# Nanobody designs against a Chloroflexota nucleotidyltransferase domain-containing protein

The target is a nucleotidyltransferase domain-containing protein from Chloroflexota.

Target sequence: MPNQTVQQAIQMMVERLVARFDPEQIILFGSQARESANPASDVDLLVIMPFSGSKRAKQLEMRVALRDITIPKDIILATPDEVTRRRDIVGTIIRPALREGKVLYARSPE

Starting nanobody, numbered sequentially along the chain rather than by an antibody scheme: QVQLVESGGGLVQVGGSLRLSCVVSGSVEDNYPMGWYRQAPGKRREMVADIFTYGMIKYAGSVKGRFTISRDNAKKTSYLQMNNVKPEDTGVYYCRLVISDEYWGQGTQVTVSS

This is the structural model for those sequences.
């Protein structure tokens, strides 16, 4: 579990990502998702949503939206289809994020 | 395995109050996303309120200001406080939990009468 200061920053990031991009899910993964997380470790977020056009451009848009939140962070964008295809593939970022990560946000089902 | 059990439903008069509870059983270590949903006869199940891992809360527009979602992590319980209820609030209320998979309770009936 992240410490309280890091948790507050993560909550701010989740709220802003939800408000501006309407993702399907946001998952915390990597070292901050583990119980012994170092407070200085990067915050790794997997953002799952459909999008058209450039993944790189969309990821940049997200990083710009969060630039005033100064904790070290990494934002990985994936479509729901991409998650389905890669969830069981060893060596991808998506597989360990789904197996070891913590769901922070999930959109309501229709 | 993970199970959700709703309770607290029943008959309530227009303008009254009711509190629903959802108890999570099984090995759930963290404050995963939880929510309350409702379904009226002949309608689709709709979101009422969601509470997320670090405390972000969302409400359906129709209940904002009248309903409050909360949770007690020590008791693994989510609450929906329903105040100033209206006839449109009638329906079966379901608890939802999201881990890797989605879990639902059996539902508890709320009937608003005049």
């Amino acid at each position: 579990m992240p410490n309280q200061t890091v948790q507050q920053a993560i909550q701010m990031m989740v709220e802003r990502l939800v408000a501006r991009f309407d993702p399907e899910q946001i998952i915390l993964f990597g070292s901050q998702a583990r119980e012994s997380a170092n407070p200085a470790s990067d915050v790794d977020l997997l953002v799952i949503m459909p999008f058209s056009g450039s993944k790189r451009a969309k990821q940049l848009e997200m990083r710009v939206a969060l630039r005033d939140i100064t904790i070290p962070k990494d934002i990985i964008l994936a479509t729901p289809d991409e998650v389905t295809r890669r969830r069981d593939i060893v060596g991808t970022i998506i597989r360990p994020a789904l197996r070891e990560g913590k769901v922070l946000y999930a959109r309501s089902p229709e | 395995q993970v199970q959700l059990v709703e309770s607290g439903g029943g008959l309530v008069q227009v303008g009254g109050s009711l509190r629903l509870s959802c108890v999570v059983s099984g090995s759930v270590e963290d404050n995963y996303p939880m929510g309350w949903y409702r379904q009226a006869p002949g309608k689709r199940r709709e979101m009422v309120a969601d509470i997320f891992t670090y405390g972000m809360i969302k409400y359906a527009g129709s209940v904002k200001g009248r309903f409050t979602i909360s949770r007690d992590n020590a008791k693994k319980t989510s609450y929906l406080q329903m105040n100033n209820v209206k006839p449109e609030d009638t329906g079966v209320y379901y608890c939802r939990l999201v881990i890797s998979d989605e879990y639902w309770g059996q539902g508890t009936q709320v009937t608003v009468s005049s």

All structures and binding outcomes here are computed predictions, and none comes from an experiment.

## Design 1: Y to S at position 54

Mutating Y to S at position 54, in CDR2, is predicted to make binding far worse than in the starting nanobody, which remains the incumbent (the best design so far). The binder's Y54 rests against the target's P2, helix residues Q7, I10 and Q11, and strand residue L104. With serine, the nanobody cannot be placed reliably on the target. A small polar side chain probably leaves bare a surface that the broad ring covers well.

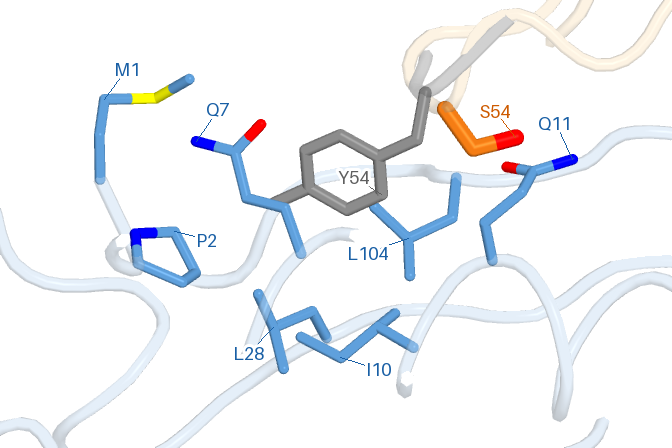
Y to S at position 54, overlaid on the earlier pose near target P2, Q7, I10, Q11 and L104, with the old side chain gray, the new one orange and target residues blue. The close-ups each come from a single predicted structure, whose polar contacts are dashed; the discussion ignores those that don't recur across predictions.

## Design 2: M to F at position 56

With M to F at position 56, also in CDR2, the nanobody is predicted to bind better. Methionine lies against the target's E15 and Y105. Phenylalanine keeps both contacts and also reaches V18, on the same helix as E15. Its flat, rigid ring plausibly fills the space between helix and strand more fully than a flexible chain does. This design becomes the incumbent.

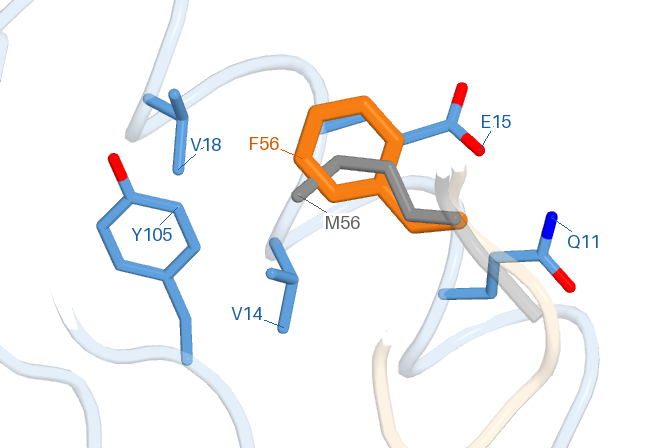
M to F at position 56, with target Q11, V14, E15, V18 and Y105.

## Design 3: T to L at position 53

Changing T to L at position 53, in CDR2, is predicted to be deleterious. The binder's T53 sits against the target's K102 and L104 and forms a hydrogen bond to the backbone of V103. Leucine retains only the K102 contact, while the binder's neighboring F52 picks up L104. Giving up a hydrogen bond without adding packing at position 53 may explain the loss in this setting. The incumbent keeps T53.

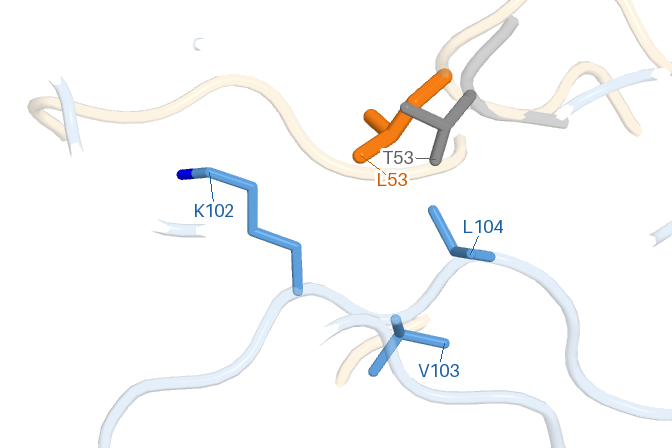
T to L at position 53, beside target K102, V103 and L104.

## Design 4: I to D at position 99

The mutation of I to D at position 99, in CDR3, is predicted to destabilize the complex severely. Both side chains only graze the target's V103, so the contacts do not explain an effect this large. The incumbent is unchanged.

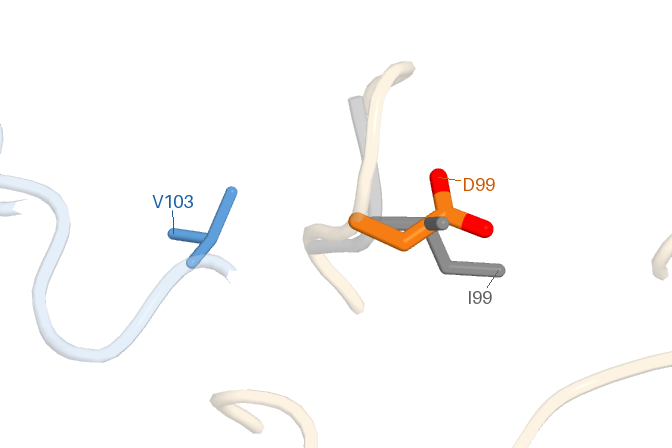
I to D at position 99, near target V103.

## Design 5: R to K at position 96

After R to K at position 96, at the base of CDR3, predicted binding is sharply reduced. The binder's R96 forms a hydrogen bond to the backbone of the target's R107 and leans on P109, both in the loop at the target's C-terminal end. The lysine variant yields no dependable model of the complex. Since lysine preserves the positive charge, the site probably depends on arginine's longer reach and flat hydrogen-bonding head. R96 stays.

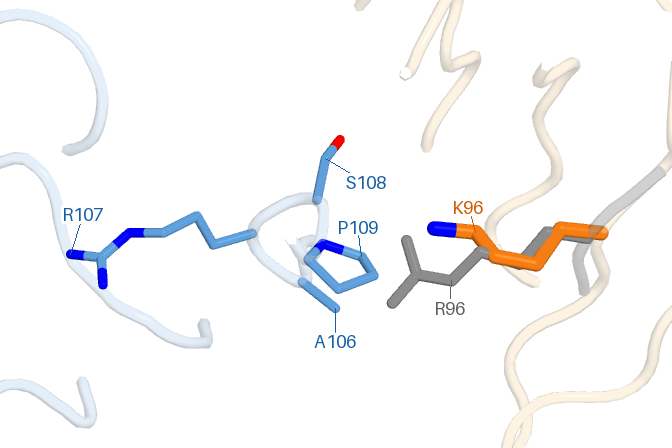
R to K at position 96, with target A106, R107, S108 and P109.

## Design 6: R to Y at position 96

Substituting R to Y at position 96 is predicted to be strongly deleterious. The binding mode again becomes uncertain, leaving no trustworthy contacts to set against arginine's hold on the target's R107 and P109. Aromatic rings often stack well on proline, but together with the lysine result this suggests that neither a ring nor a charge alone can stand in for arginine. The incumbent stands.

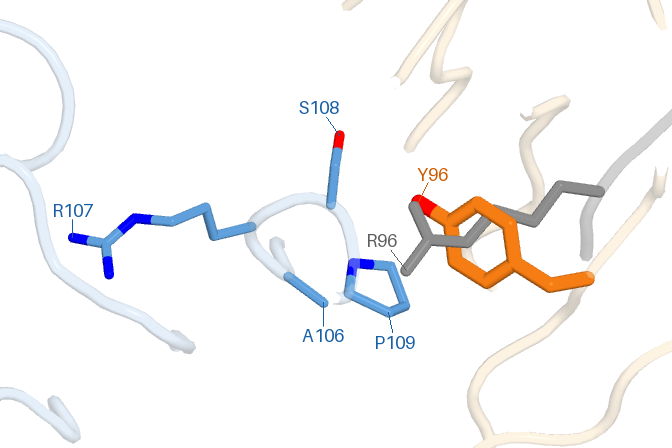
R to Y at position 96, with target A106, R107, S108 and P109.

## Design 7: S to R at position 100

For S to R at position 100, in CDR3, predicted binding is essentially unchanged. Serine has no consistent contact with the target, whereas arginine forms hydrogen bonds to the backbone of the target's L98, R99 and G101, around the end of a helix. Such bonds may only just repay the cost of ordering a long side chain and removing its water. The mutation is not carried forward at this step.

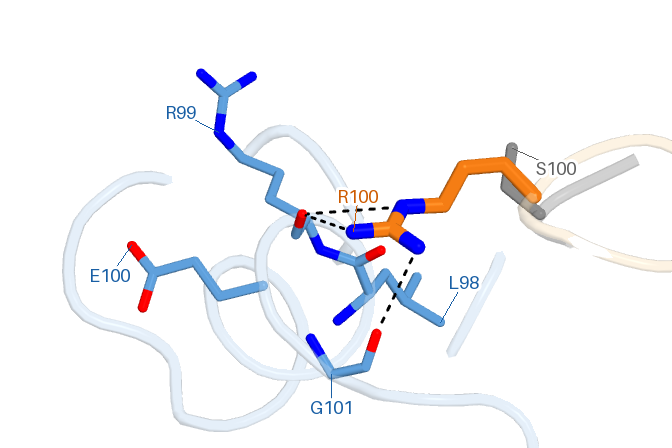
S to R at position 100, facing target L98, R99, E100 and G101.

## Design 8: F to L at position 56

A nanobody carrying F to L at position 56 is predicted to bind far worse. Where phenylalanine meets the target's E15, V18 and Y105, leucine makes no lasting contact, and the binder's T53 also loses touch with K102. Methionine does reach E15 and Y105, so hydrophobicity alone seems insufficient: the shorter, branched leucine probably lacks the reach or shape. The incumbent retains F56.

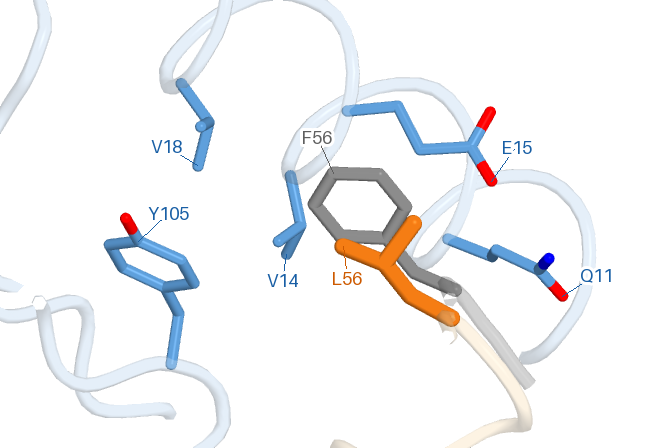
F to L at position 56, with target Q11, V14, E15, V18 and Y105.

## Design 9: D to E at position 30

Changing D to E at position 30, in CDR1, is predicted to be roughly neutral. In the incumbent, D30 lies against the target's K102 and forms a salt bridge with it. E30 instead makes a hydrogen bond to K102 through its own backbone. The trade suggests that this particular salt bridge is replaceable. D30 is kept.

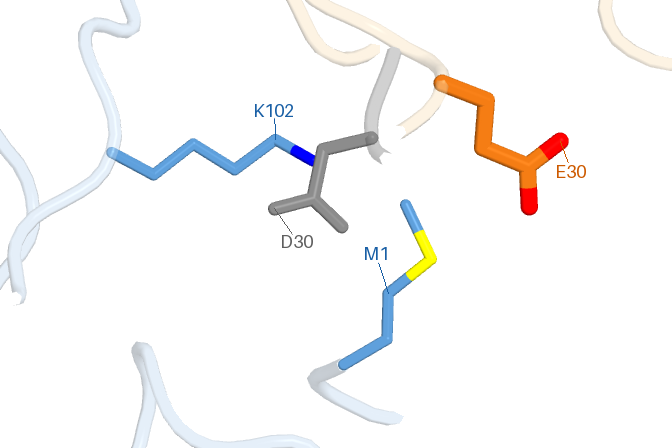
D to E at position 30, near target M1 and K102.

## Design 10: N to Y at position 31, F to L at position 56, R to Y at position 96

Combining N to Y at position 31, F to L at position 56 and R to Y at position 96 is predicted to destabilize the complex greatly. In the incumbent, N31 in CDR1 brushes the target's K102, F56 covers E15, V18 and Y105, and R96 holds R107 and P109. The triple mutant has no reliable placement on the target. L56 and Y96 each cause a large predicted loss alone, so nothing can be concluded about Y31. None of these mutations is kept.

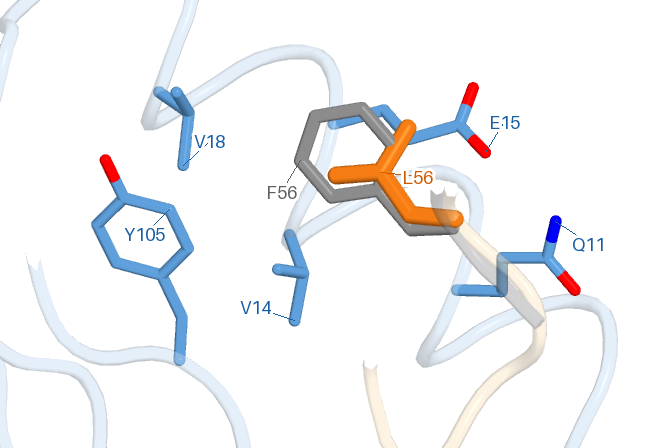
F to L at position 56, overlaid on the earlier pose with target Q11, V14, E15, V18 and Y105.

## Design 11: N to D at position 31, T to L at position 53, S to R at position 100

Together, N to D at position 31, T to L at position 53 and S to R at position 100 are predicted to stabilize the complex. D31 turns a glancing contact with the target's K102 into a salt bridge. L53 lacks threonine's hydrogen bond to V103, but this time lies against both K102 and L104. R100, replacing a serine with no steady partner, rests on the target's L98 and forms hydrogen bonds to the backbone of L98 and R99. Elsewhere, the binder's R44 gains a salt bridge with the target's E110, and the binder's V98 settles against the target's V103.

It is tempting to credit D31, since L53 alone is predicted to be deleterious and R100 alone neutral. However, D31 is never tried by itself, and the mutations may depend on one another. All three pass into the new incumbent.

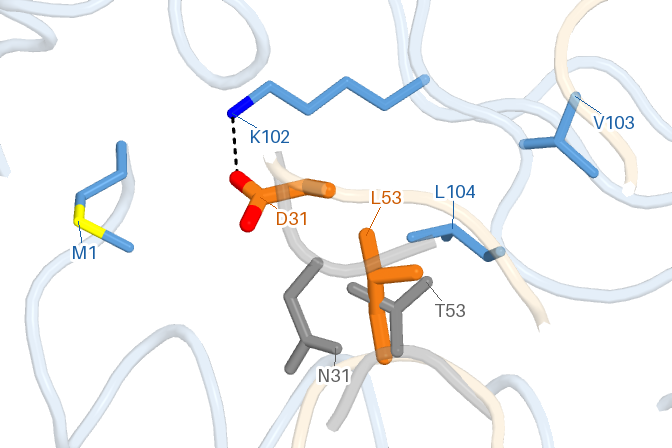
T to L at position 53 and N to D at position 31, with target M1, K102, V103 and L104.

## Design 12: I to D at position 99

When I to D at position 99 is made in this incumbent, predicted binding is improved. Aspartate, like isoleucine, has only marginal contact with the target's V103, and the binder's V98 loses its contact with that residue, so the contacts offer no explanation. The same mutation causes a large predicted loss in design 4, before D31, L53 and R100 are present. One possibility is that the neighboring R100 now balances the acid's charge. D99 joins the incumbent.

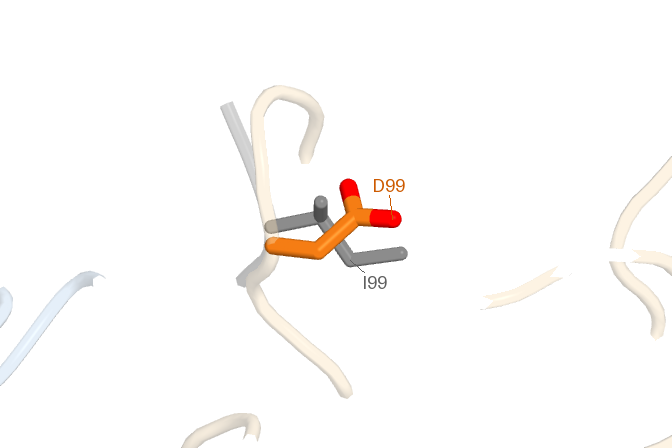
I to D at position 99, with no target residue close enough to be drawn.

## Design 13: E to S at position 29

The mutation of E to S at position 29, in CDR1, is predicted to be beneficial. Neither side chain touches the target consistently, so any explanation is indirect. In the starting complex, the binder's E29 lies near the target's E35, and CDR1 has since gained another acid, D31. Removing a negative charge may ease repulsion in this region. This design takes over as the incumbent.

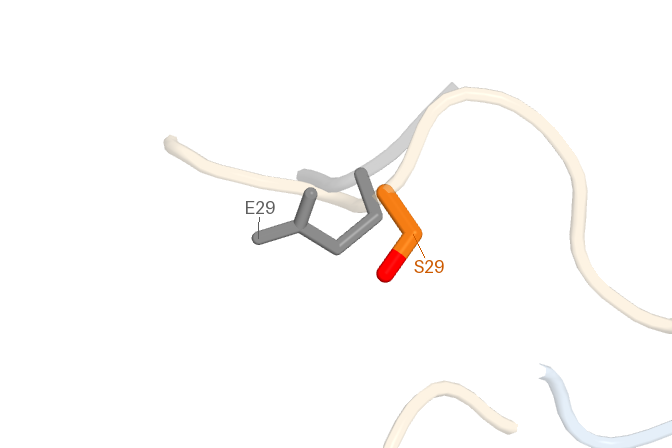
E to S at position 29, with no target residue near enough to be shown.

## Design 14: R to E at position 100

With R to E at position 100, the nanobody is predicted to bind worse. The incumbent's R100 forms a hydrogen bond to the backbone of the target's R99, while glutamate merely skims the target's L98. A carboxylate cannot donate hydrogen bonds to backbone carbonyls, and here it also sits beside the binder's D99. Because serine and arginine perform alike in design 7, the added negative charge may matter as much as the lost bond. R100 remains.

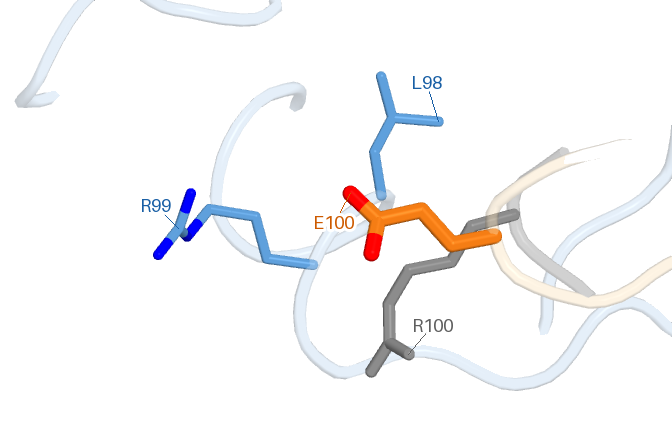
R to E at position 100, beside target L98 and R99.

## Design 15: P to L at position 33

Mutating P to L at position 33, in CDR1, is predicted to reduce binding greatly. Proline sits against the target's V103, and leucine extends that contact to L104 and Y105. The binder's D31 also regains packing and a salt bridge with K102, and its R100 bonds to the backbone of the target's G101. In the framework, though, Y37 loses the target's P109, and nearby D50 in CDR2 loses its hydrogen bond to S108. The bulkier residue may shift the nanobody away from the target's C-terminal loop, or CDR1 may need proline's rigidity. The incumbent keeps P33.

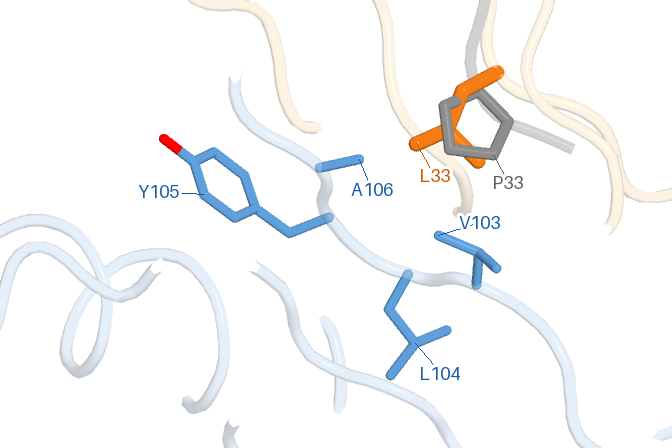
P to L at position 33, along target V103, L104, Y105 and A106.

## Design 16: Y to T at position 54

Following Y to T at position 54, predicted binding is much reduced. The incumbent's tyrosine spans the target's P2, Q7, I10 and L104, whereas threonine reaches only Q11. The binder's F56 also loses a contact with the target's V14. As with serine, a small hydroxyl-bearing residue appears unable to replace the ring. The incumbent retains Y54.

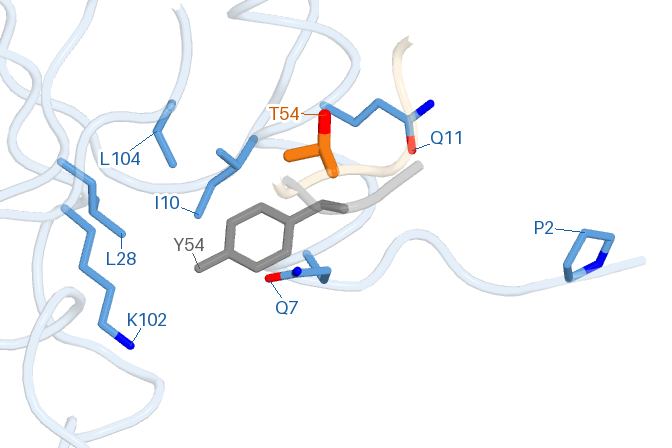
Y to T at position 54, with target P2, Q7, I10, Q11, L28, K102 and L104.

## The overall best design

Design 13 is the best overall and is predicted to bind far better than the starting nanobody, with a confidently modelled interface. It carries E to S at position 29, N to D at position 31, T to L at position 53, M to F at position 56, I to D at position 99 and S to R at position 100.

Final sequence: QVQLVESGGGLVQVGGSLRLSCVVSGSVSDDYPMGWYRQAPGKRREMVADIFLYGFIKYAGSVKGRFTISRDNAKKTSYLQMNNVKPEDTGVYYCRLVDRDEYWGQGTQVTVSS

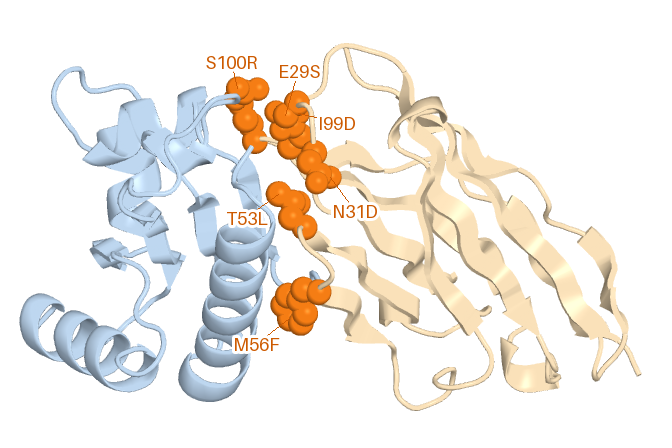
The whole final complex, with the target pale blue, the binder pale orange and the side chains that differ from the start as orange spheres.

## What this target wants from a binder

The predictions favor large aromatic side chains in CDR2, facing the target's N-terminal helix and the adjacent strand. The binder's Y54 covers the target's P2, Q7, I10 and L104, and F56 covers V14, E15, V18 and Y105. Between them, the backbone of G55 forms a hydrogen bond to the target's Q11. Along the strand, the binder's P33, F52, L53 and V98 supply nonpolar contacts, although L53 is favored only in combination with other mutations.

At the target's C-terminal loop, the predictions favor arginine at binder position 96, bonded to the backbone of R107 and resting on P109. The binder's Y37, M47, D50 and W104 surround the target's S108 and P109, with Y37 and D50 forming hydrogen bonds to S108. These four are never mutated, so their importance is inferred from contacts.

At the edges, charge preferences appear to depend on context. Serine is favored over glutamate at binder position 29, either acid is tolerated at 30, and D99 is favored only in the background containing D31, L53 and R100. The predictions argue against small polar residues at 54, leucine at 33 or 56, lysine or tyrosine at 96, and glutamate at 100. They also argue against gaining contacts along the strand at the expense of the hold on S108 and P109.